The starting design was a 67-residue helical minibinder set against a group 1 truncated hemoglobin from an unclassified alphaproteobacterium. Every structure and effect on binding described here was computed, not measured.

Target sequence: MPNQGQTLFERIGGEFTINAVVDEFYDRVLNDDRINYFFDNISMDMQIRKLKVFLKLAFEEQKTYPSFEMRKAHAPLVERGLNDTHIDILLEHMTQTLKIHKVPLDVIEETINKIEKYRDDVLNR

Starting design: SEKEKLKKKLKKEVTELLKNGKAKEAYKVLKKVVEKEPDFDDLRLAFIKVGRELGKHEEIAPYFPPF

Modelled complex:
């Protein structure tokens, strides 16, 4: 039997994999003219650090979601036109990045499903 | 190295406070740390987790990423 009780964090490959995935994710995003303008005036070093921490938090098995926090963090982007199309693009970049890092498909699906649960909060709806 | 010593000291202090049920005291330490040392990622994670338990949603929100 596979290791019982392995967290999603462990199954995705731990901190080393998360760090590499986040770095490549933002490289892909910043090179995508459809969405990169949302990041024009922020420190990408801090953005990378924040996403790494957020993914660690999201991969915990707790069921509470930081709804208020995600809404507040994205409200300025919603005012600038952030919508479902941009979320779809971001999720596709994350999916492809996880594939490049050889994350198993079932782990990818679980990861994307966890991130997908924030869509309505991110879009303030 | 001085940052590493500080990080280890703070992680030990926060861990002991939380183990002794002193979540509010741990939060005060964590808040000062994340305001002054933004590159202490593990302590920033702890700040978010303790803040969520204490209902400090306004104060922790700036540490969440925009997409």
């Amino acid at each position: 039997m596979p290791n019982q009780g392995q967290t999603l964090f462990e199954r995705i490959g731990g901190e080393f994999t998360i760090n590499a995935v986040v770095d490549e994710f933002y490289d892909r995003v910043l090179n995508d003219d459809r969405i990169n303008y949302f990041f024009d005036n922020i420190s990408m070093d801090m953005q990378i650090r924040k996403l790494k921490v957020f993914l660690k938090l999201a991969f915990e098995e707790q069921k509470t979601y930081p709804s208020f926090e995600m809404r507040k963090a994205h409200a300025p982007l919603v005012e600038r036109g952030l919508n479902d199309t941009h979320i779809d693009i971001l999720l596709e970049h994350m999916t492809q990045t996880l594939k490049i890092h050889k994350v198993p498909l079932d782990v990818i699906e679980e990861t994307i499903n966890k991130i997908e649960k924030y869509r309505d909060d991110v879009l303030n709806r | 190295s001085e940052k590493e010593k500080l990080k280890k000291k703070l992680k030990k202090e926060v861990t002991e406070l939380l183990k002794n049920g002193k979540a509010k005291e741990a939060y005060k330490v964590l808040k000062k740390v994340v305001e002054k040392e933004p590159d202490f990622d593990d302590l920033r994670l702890a700040f978010i987790k303790v803040g969520r338990e204490l209902g400090k949603h306004e104060e922790i929100a700036p540490y969440f990423p925009p997409f």

The binder's helix 3 lay along the target helix carrying Arg49, Val53, Lys56 and Leu57, while helix 4 met the target's Phe68, Glu69 and Lys72. The binder's proline-rich tail, from Pro62 to Phe67, reached in among the target's Leu51, Phe54, His74 and Leu77.

The first round tried P62D+P65K. In the tail, Pro62 had made a backbone hydrogen bond to the target's Lys50, and Pro65 had rested on its Lys50, Leu51 and Phe54. The variant was predicted to bind far less tightly than the incumbent and was dropped. No reliable bound arrangement emerged. Lost rigidity or charge near a greasy surface could be responsible, but the two changes could not be separated.

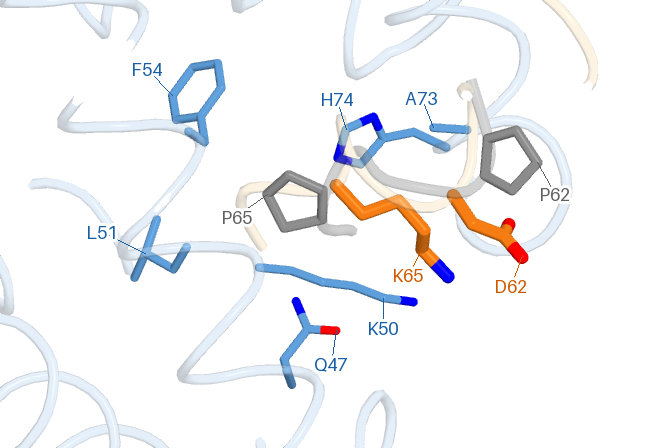
P62D+P65K, with old side chains gray, new ones orange and target residues blue, including Lys50, Leu51 and Phe54. These views use one predicted model apiece and draw its polar contacts as dashes; some don't hold up in repeat predictions, and the text doesn't count them.

Next came I48L in helix 3, where Ile48 had only grazed the target's Val53 and Leu57. The change was predicted to be binding-neutral, and the incumbent stayed. Leucine did settle against Leu57, but exchanging similar hydrophobic side chains apparently added little.

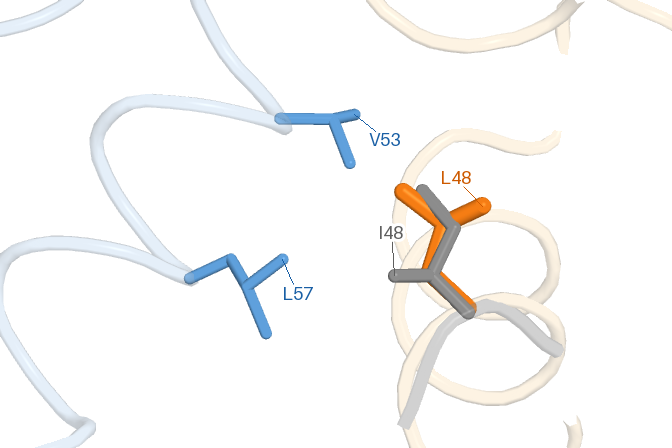
I48L beside the target's Val53 and Leu57.

P65W replaced the tail proline that lay on the target's Lys50, Leu51 and Phe54. In the model, adopting it meant a much weaker hold on the target, so proline remained. The variant could not be placed with confidence. Tryptophan is bulky and leaves the backbone freer than proline does, suggesting that this spot needed compactness or rigidity beyond hydrophobicity alone.

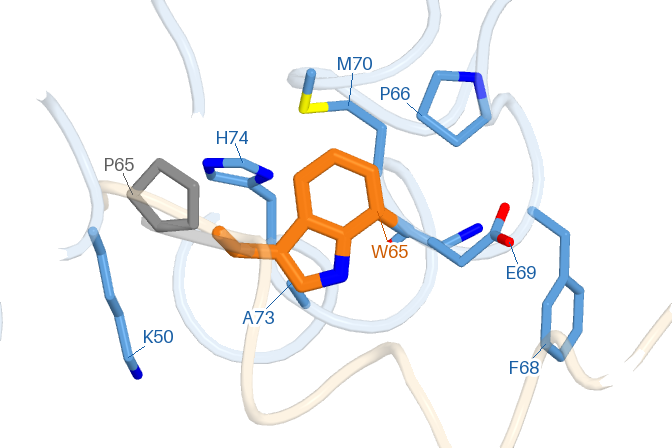
P65W with the target's Lys50, Met70, Ala73 and His74.

E58Y altered a helix 4 glutamate that leaned on the target's Phe68 and formed a salt bridge with its Lys72. The variant showed sharply reduced predicted binding and was discarded. Its position on the target was uncertain. Tyrosine cannot supply the negative charge, so the missing salt bridge was a plausible cause, as was the ring's bulk.

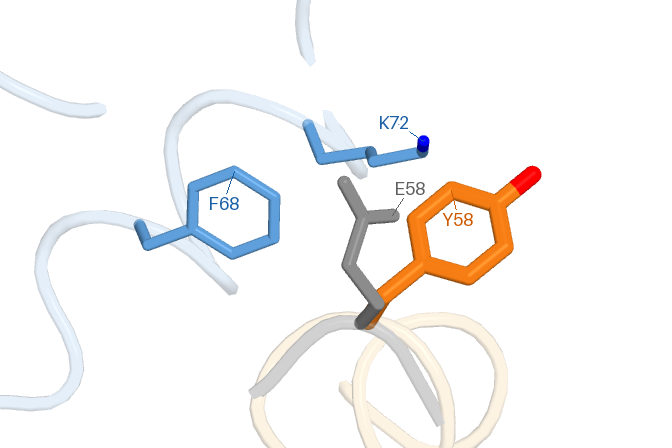
E58Y laid onto the earlier design's pose, near the target's Phe68 and Lys72.

P66I acted on the binder's Pro66, which had touched the target's Gln47 and Leu77 and hydrogen-bonded to Gln47 through its backbone. The modelled complex was tighter, and this variant became the incumbent. Ile66 kept the Gln47 bond and Leu77 contact, added a backbone hydrogen bond to the target's Tyr26, and nestled against its Phe39, Ile42 and His74. The branched side chain probably filled a largely hydrophobic pocket that proline had left partly empty.

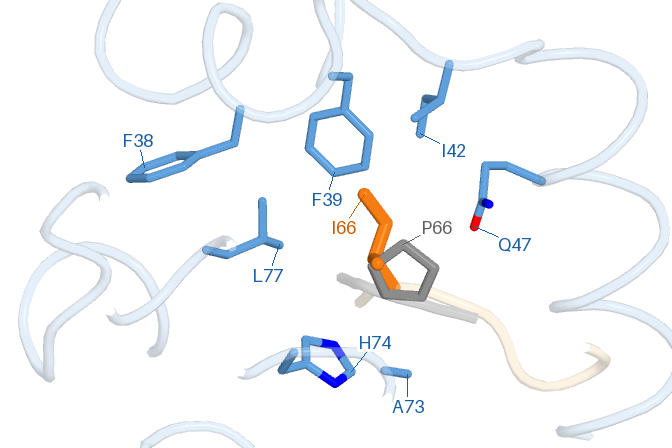
P66I among the target's Phe39, Ile42, Gln47, His74 and Leu77.

The following round made D41A+L45M in helix 3. Asp41 had paired with the target's Arg49, and Leu45 had covered its Val53, Lys56 and Leu57. The pair was predicted to hinder binding severely and was rejected. Met45 kept leucine's partners, while Ala41 gave up the salt bridge and the binder's Phe64 left the target's Leu57. The binder's Asp39 took over the pairing with Arg49, so the contacts did not fully explain the loss or single out either change.

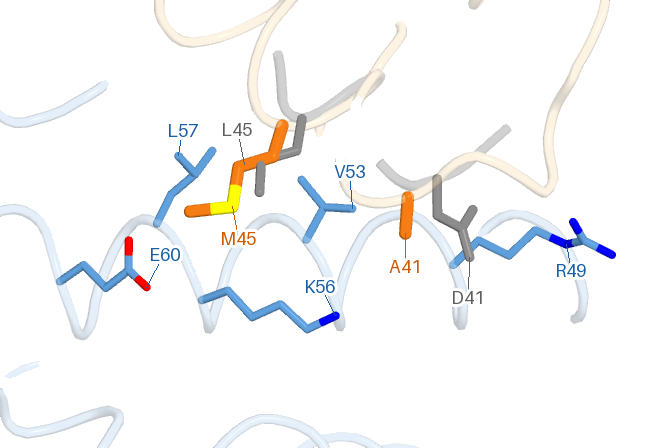
D41A+L45M facing the target's Arg49, Val53, Lys56 and Leu57.

F67I changed the terminal residue, whose ring had touched the target's Leu51 and Ile115 and whose backbone bonded to its His74. The target was expected to be held about equally tightly, and phenylalanine stayed. Ile67 retained the hydrogen bond but lost the ring's contacts, and the neighboring Ile66 slipped off His74. The backbone may have mattered more here than the ring.

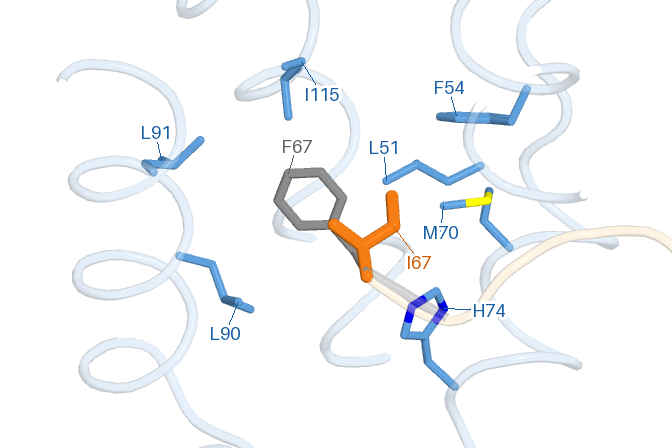
F67I with the target's Leu51, His74 and Ile115.

D39E+A61F followed. Asp39, in the loop before helix 3, had lain against the target's Arg49 and bonded to it through the backbone; Ala61, in helix 4, had touched the target's Glu69 and Lys72. Predicted binding was essentially unchanged, and neither change was kept. Glu39 preserved only the hydrogen bond, and Phe61 met the same charged residues as alanine, which presumably offered a ring little reward.

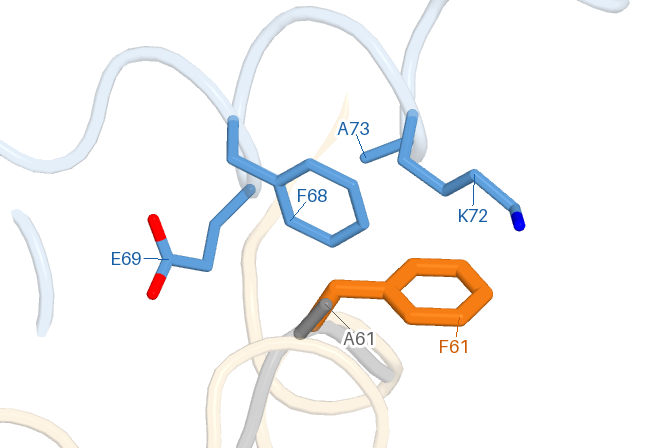
A61F near the target's Phe68, Glu69, Lys72 and Ala73.

R52L+E53K changed adjacent helix 3 residues. Arg52 had hydrogen-bonded to the target's Thr64 and touched its Pro66, whereas Glu53 had no lasting partner on the target. This complex was computed to be tighter than the incumbent's, and both changes were carried forward alongside P66I. Leu52 lay against the target's Leu57, Thr64 and Pro66, a mostly nonpolar patch that plausibly suited leucine better than arginine, although a few packing contacts elsewhere disappeared. Lys53 made no steady contact either, but its reversed charge could have contributed, and neither change was tested alone.

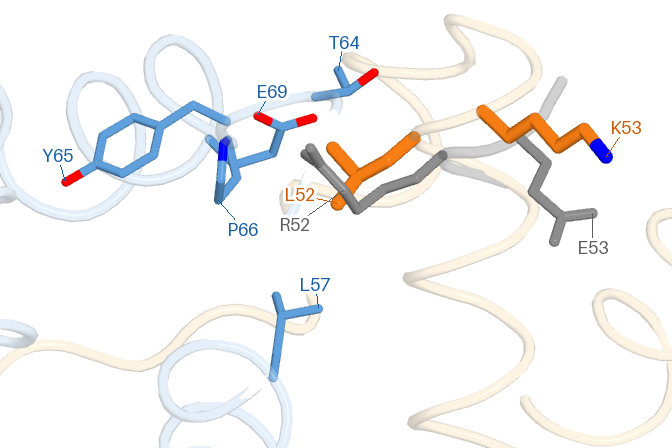
R52L+E53K with the target's Leu57, Thr64 and Pro66.

F67I was then tried on the new incumbent, where Phe67 still touched the target's Leu51 and Ile115 and bonded to its His74. It was again binding-neutral in the prediction and was set aside. The backbone bond survived without the ring's packing, supporting the earlier reading.

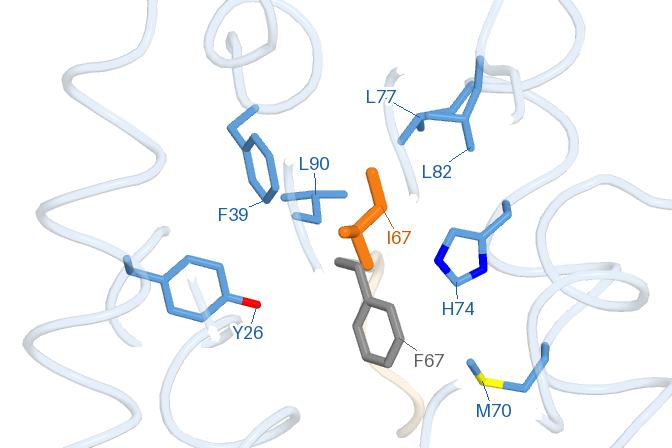
F67I near the target's Met70, His74, Leu77 and Leu90.

H57F replaced a helix 4 histidine that sat against the target's Phe68 and Glu69 and hydrogen-bonded to the latter. The predicted grip on the target was far weaker, so histidine was retained. Phe57 touched the target's Pro66 and Glu69 but could not form the hydrogen bond. Despite some new contacts elsewhere, the binder's Leu52, Glu58 and Ile60 each lost a packing partner, suggesting that the polar ring had helped seat this region.

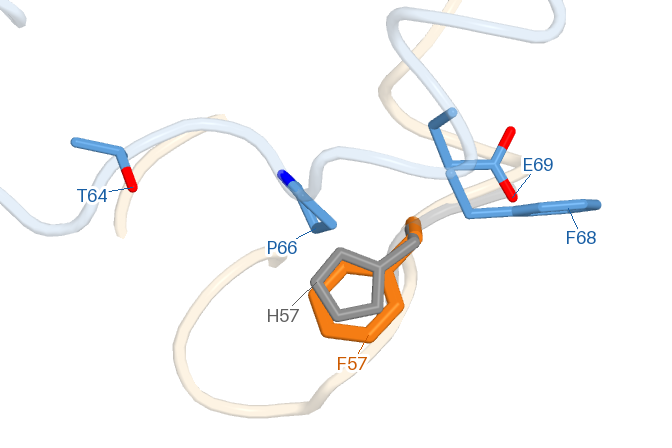
H57F beside the target's Pro66, Phe68 and Glu69.

In K9R+R44A, Lys9 of helix 1 had made no persistent target contact, and Arg44 of helix 3 had hydrogen-bonded to the backbone of the target's Arg49. The variant showed about the same predicted binding and was not adopted. Arg9 stayed out of the interface and Ala44 merely brushed the target's Val53, so that hydrogen bond seemed dispensable.

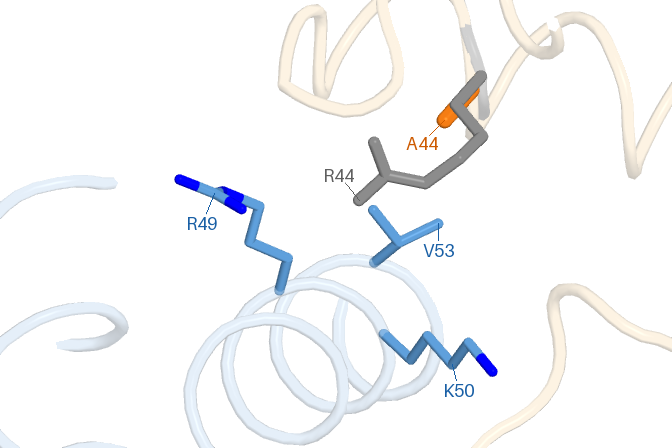
R44A with the target's Arg49, Lys50 and Val53.

Y63L+F67R returned to the tail. Tyr63 had skimmed the target's Lys50, while Phe67 had contacted its Leu51, Ile115 and His74. The modelled complex was much looser, and the incumbent stood. No dependable binding mode was found. A charge in phenylalanine's hydrophobic surroundings was a likely liability, though the leucine could not be cleared.

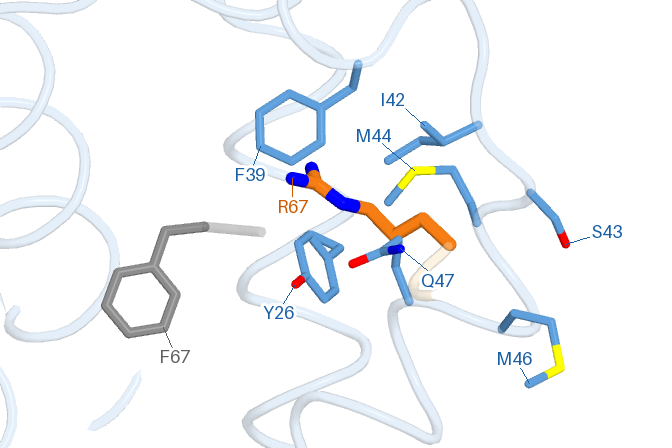
F67R laid onto the earlier design's pose, near the target's Tyr26, Phe39, Ile42 and Gln47.

Y63P changed only the tyrosine that skimmed the target's Lys50. It was predicted to hinder binding greatly and was abandoned. The model gave no trustworthy placement. With so little side-chain contact to lose, the likelier cause was proline forcing an unsuitable shape on the tail's backbone.

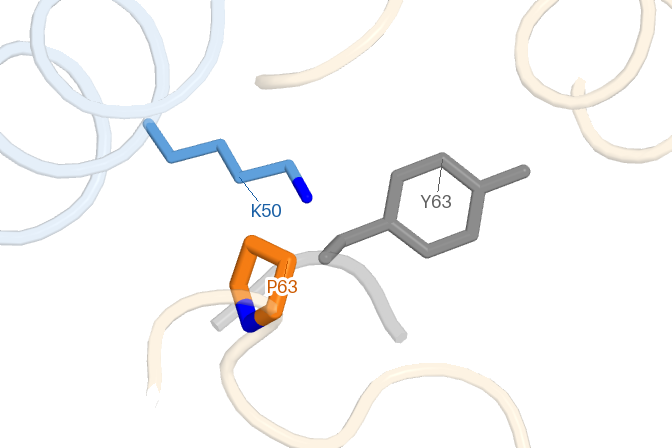
Y63P next to the target's Lys50.

D41E+R44F revisited helix 3, where Asp41 had paired with the target's Arg49 and touched its Val53, and Arg44 had bonded to the Arg49 backbone. The expected hold on the target was about equal, and the incumbent was kept. Glu41 bridged instead to the target's Lys56, which the binder's Asp42 gave up, and approached the target's like-charged Glu15. Phe44 spread over the target's Met46 and Val53. New packing may have offset the poorer electrostatics.

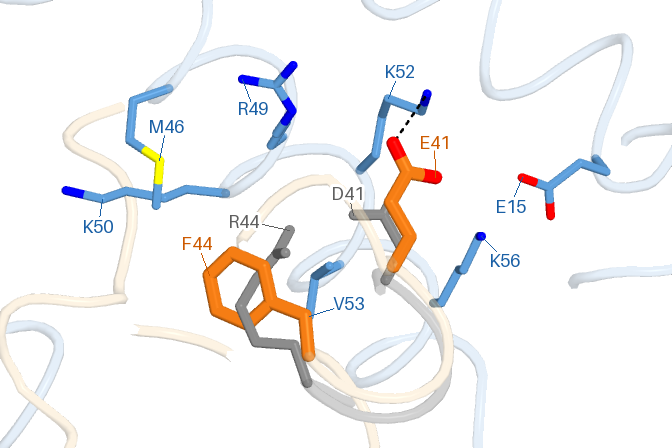
D41E+R44F among the target's Glu15, Met46, Arg49, Val53 and Lys56.

Y63Q+F67W altered the tyrosine near the target's Lys50 and the phenylalanine against its Leu51, Ile115 and His74. The variant showed no clear shift in computed binding and was not taken up. Gln63 was as marginal a contact as tyrosine. Trp67 kept the backbone bond and reached the target's Phe54, Met70, His74, Ile115 and Val122; the contacts did not explain why this broader packing brought no gain.

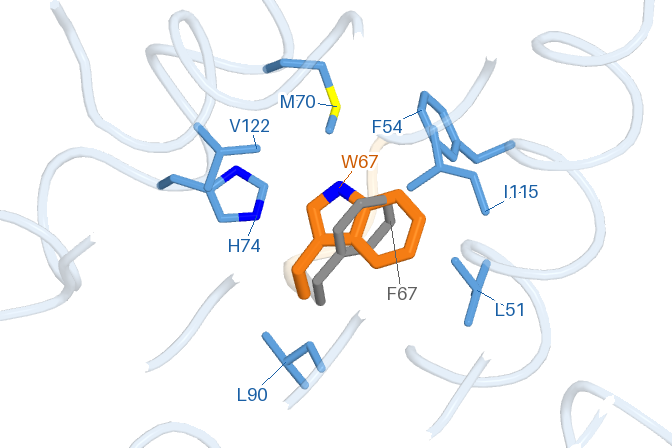
F67W among the target's Phe54, Met70, His74, Ile115 and Val122.

The best design overall carried R52L+E53K+P66I. It was predicted to bind far better than the start, with a confidently modelled interface.

Final design: SEKEKLKKKLKKEVTELLKNGKAKEAYKVLKKVVEKEPDFDDLRLAFIKVGLKLGKHEEIAPYFPIF

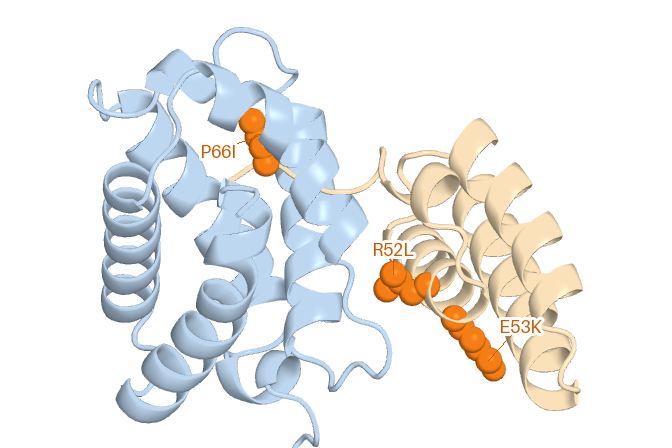
The whole final complex, with the target pale blue, the binder pale orange and the side chains that differ from the start as orange spheres.

For this target, the predictions favored a binder tail with compact, rigid Pro65 against the target's Leu51 and Phe54, and branched, hydrophobic Ile66 in the pocket lined by its Phe39, Ile42 and Leu77. The binder's Phe64 added packing, and position 67 accepted several hydrophobic side chains, all preserving the backbone bond to the target's His74. Helix 4 fared best with polar partners, His57 for the target's Glu69 and Glu58 for its Lys72. In helix 3, the favored design placed Leu45 and Leu52 around the target's Leu57 and acids at 41 and 42 opposite its Arg49 and Lys56, while positions 44 and 48 appeared tolerant.

The predictions argued against tryptophan at binder position 65, proline at 63, phenylalanine at 57 and tyrosine at 58. Less certainly, since those changes came in pairs, they also discouraged adding charge to the tail and combining loss of the acid at 41 with methionine at 45.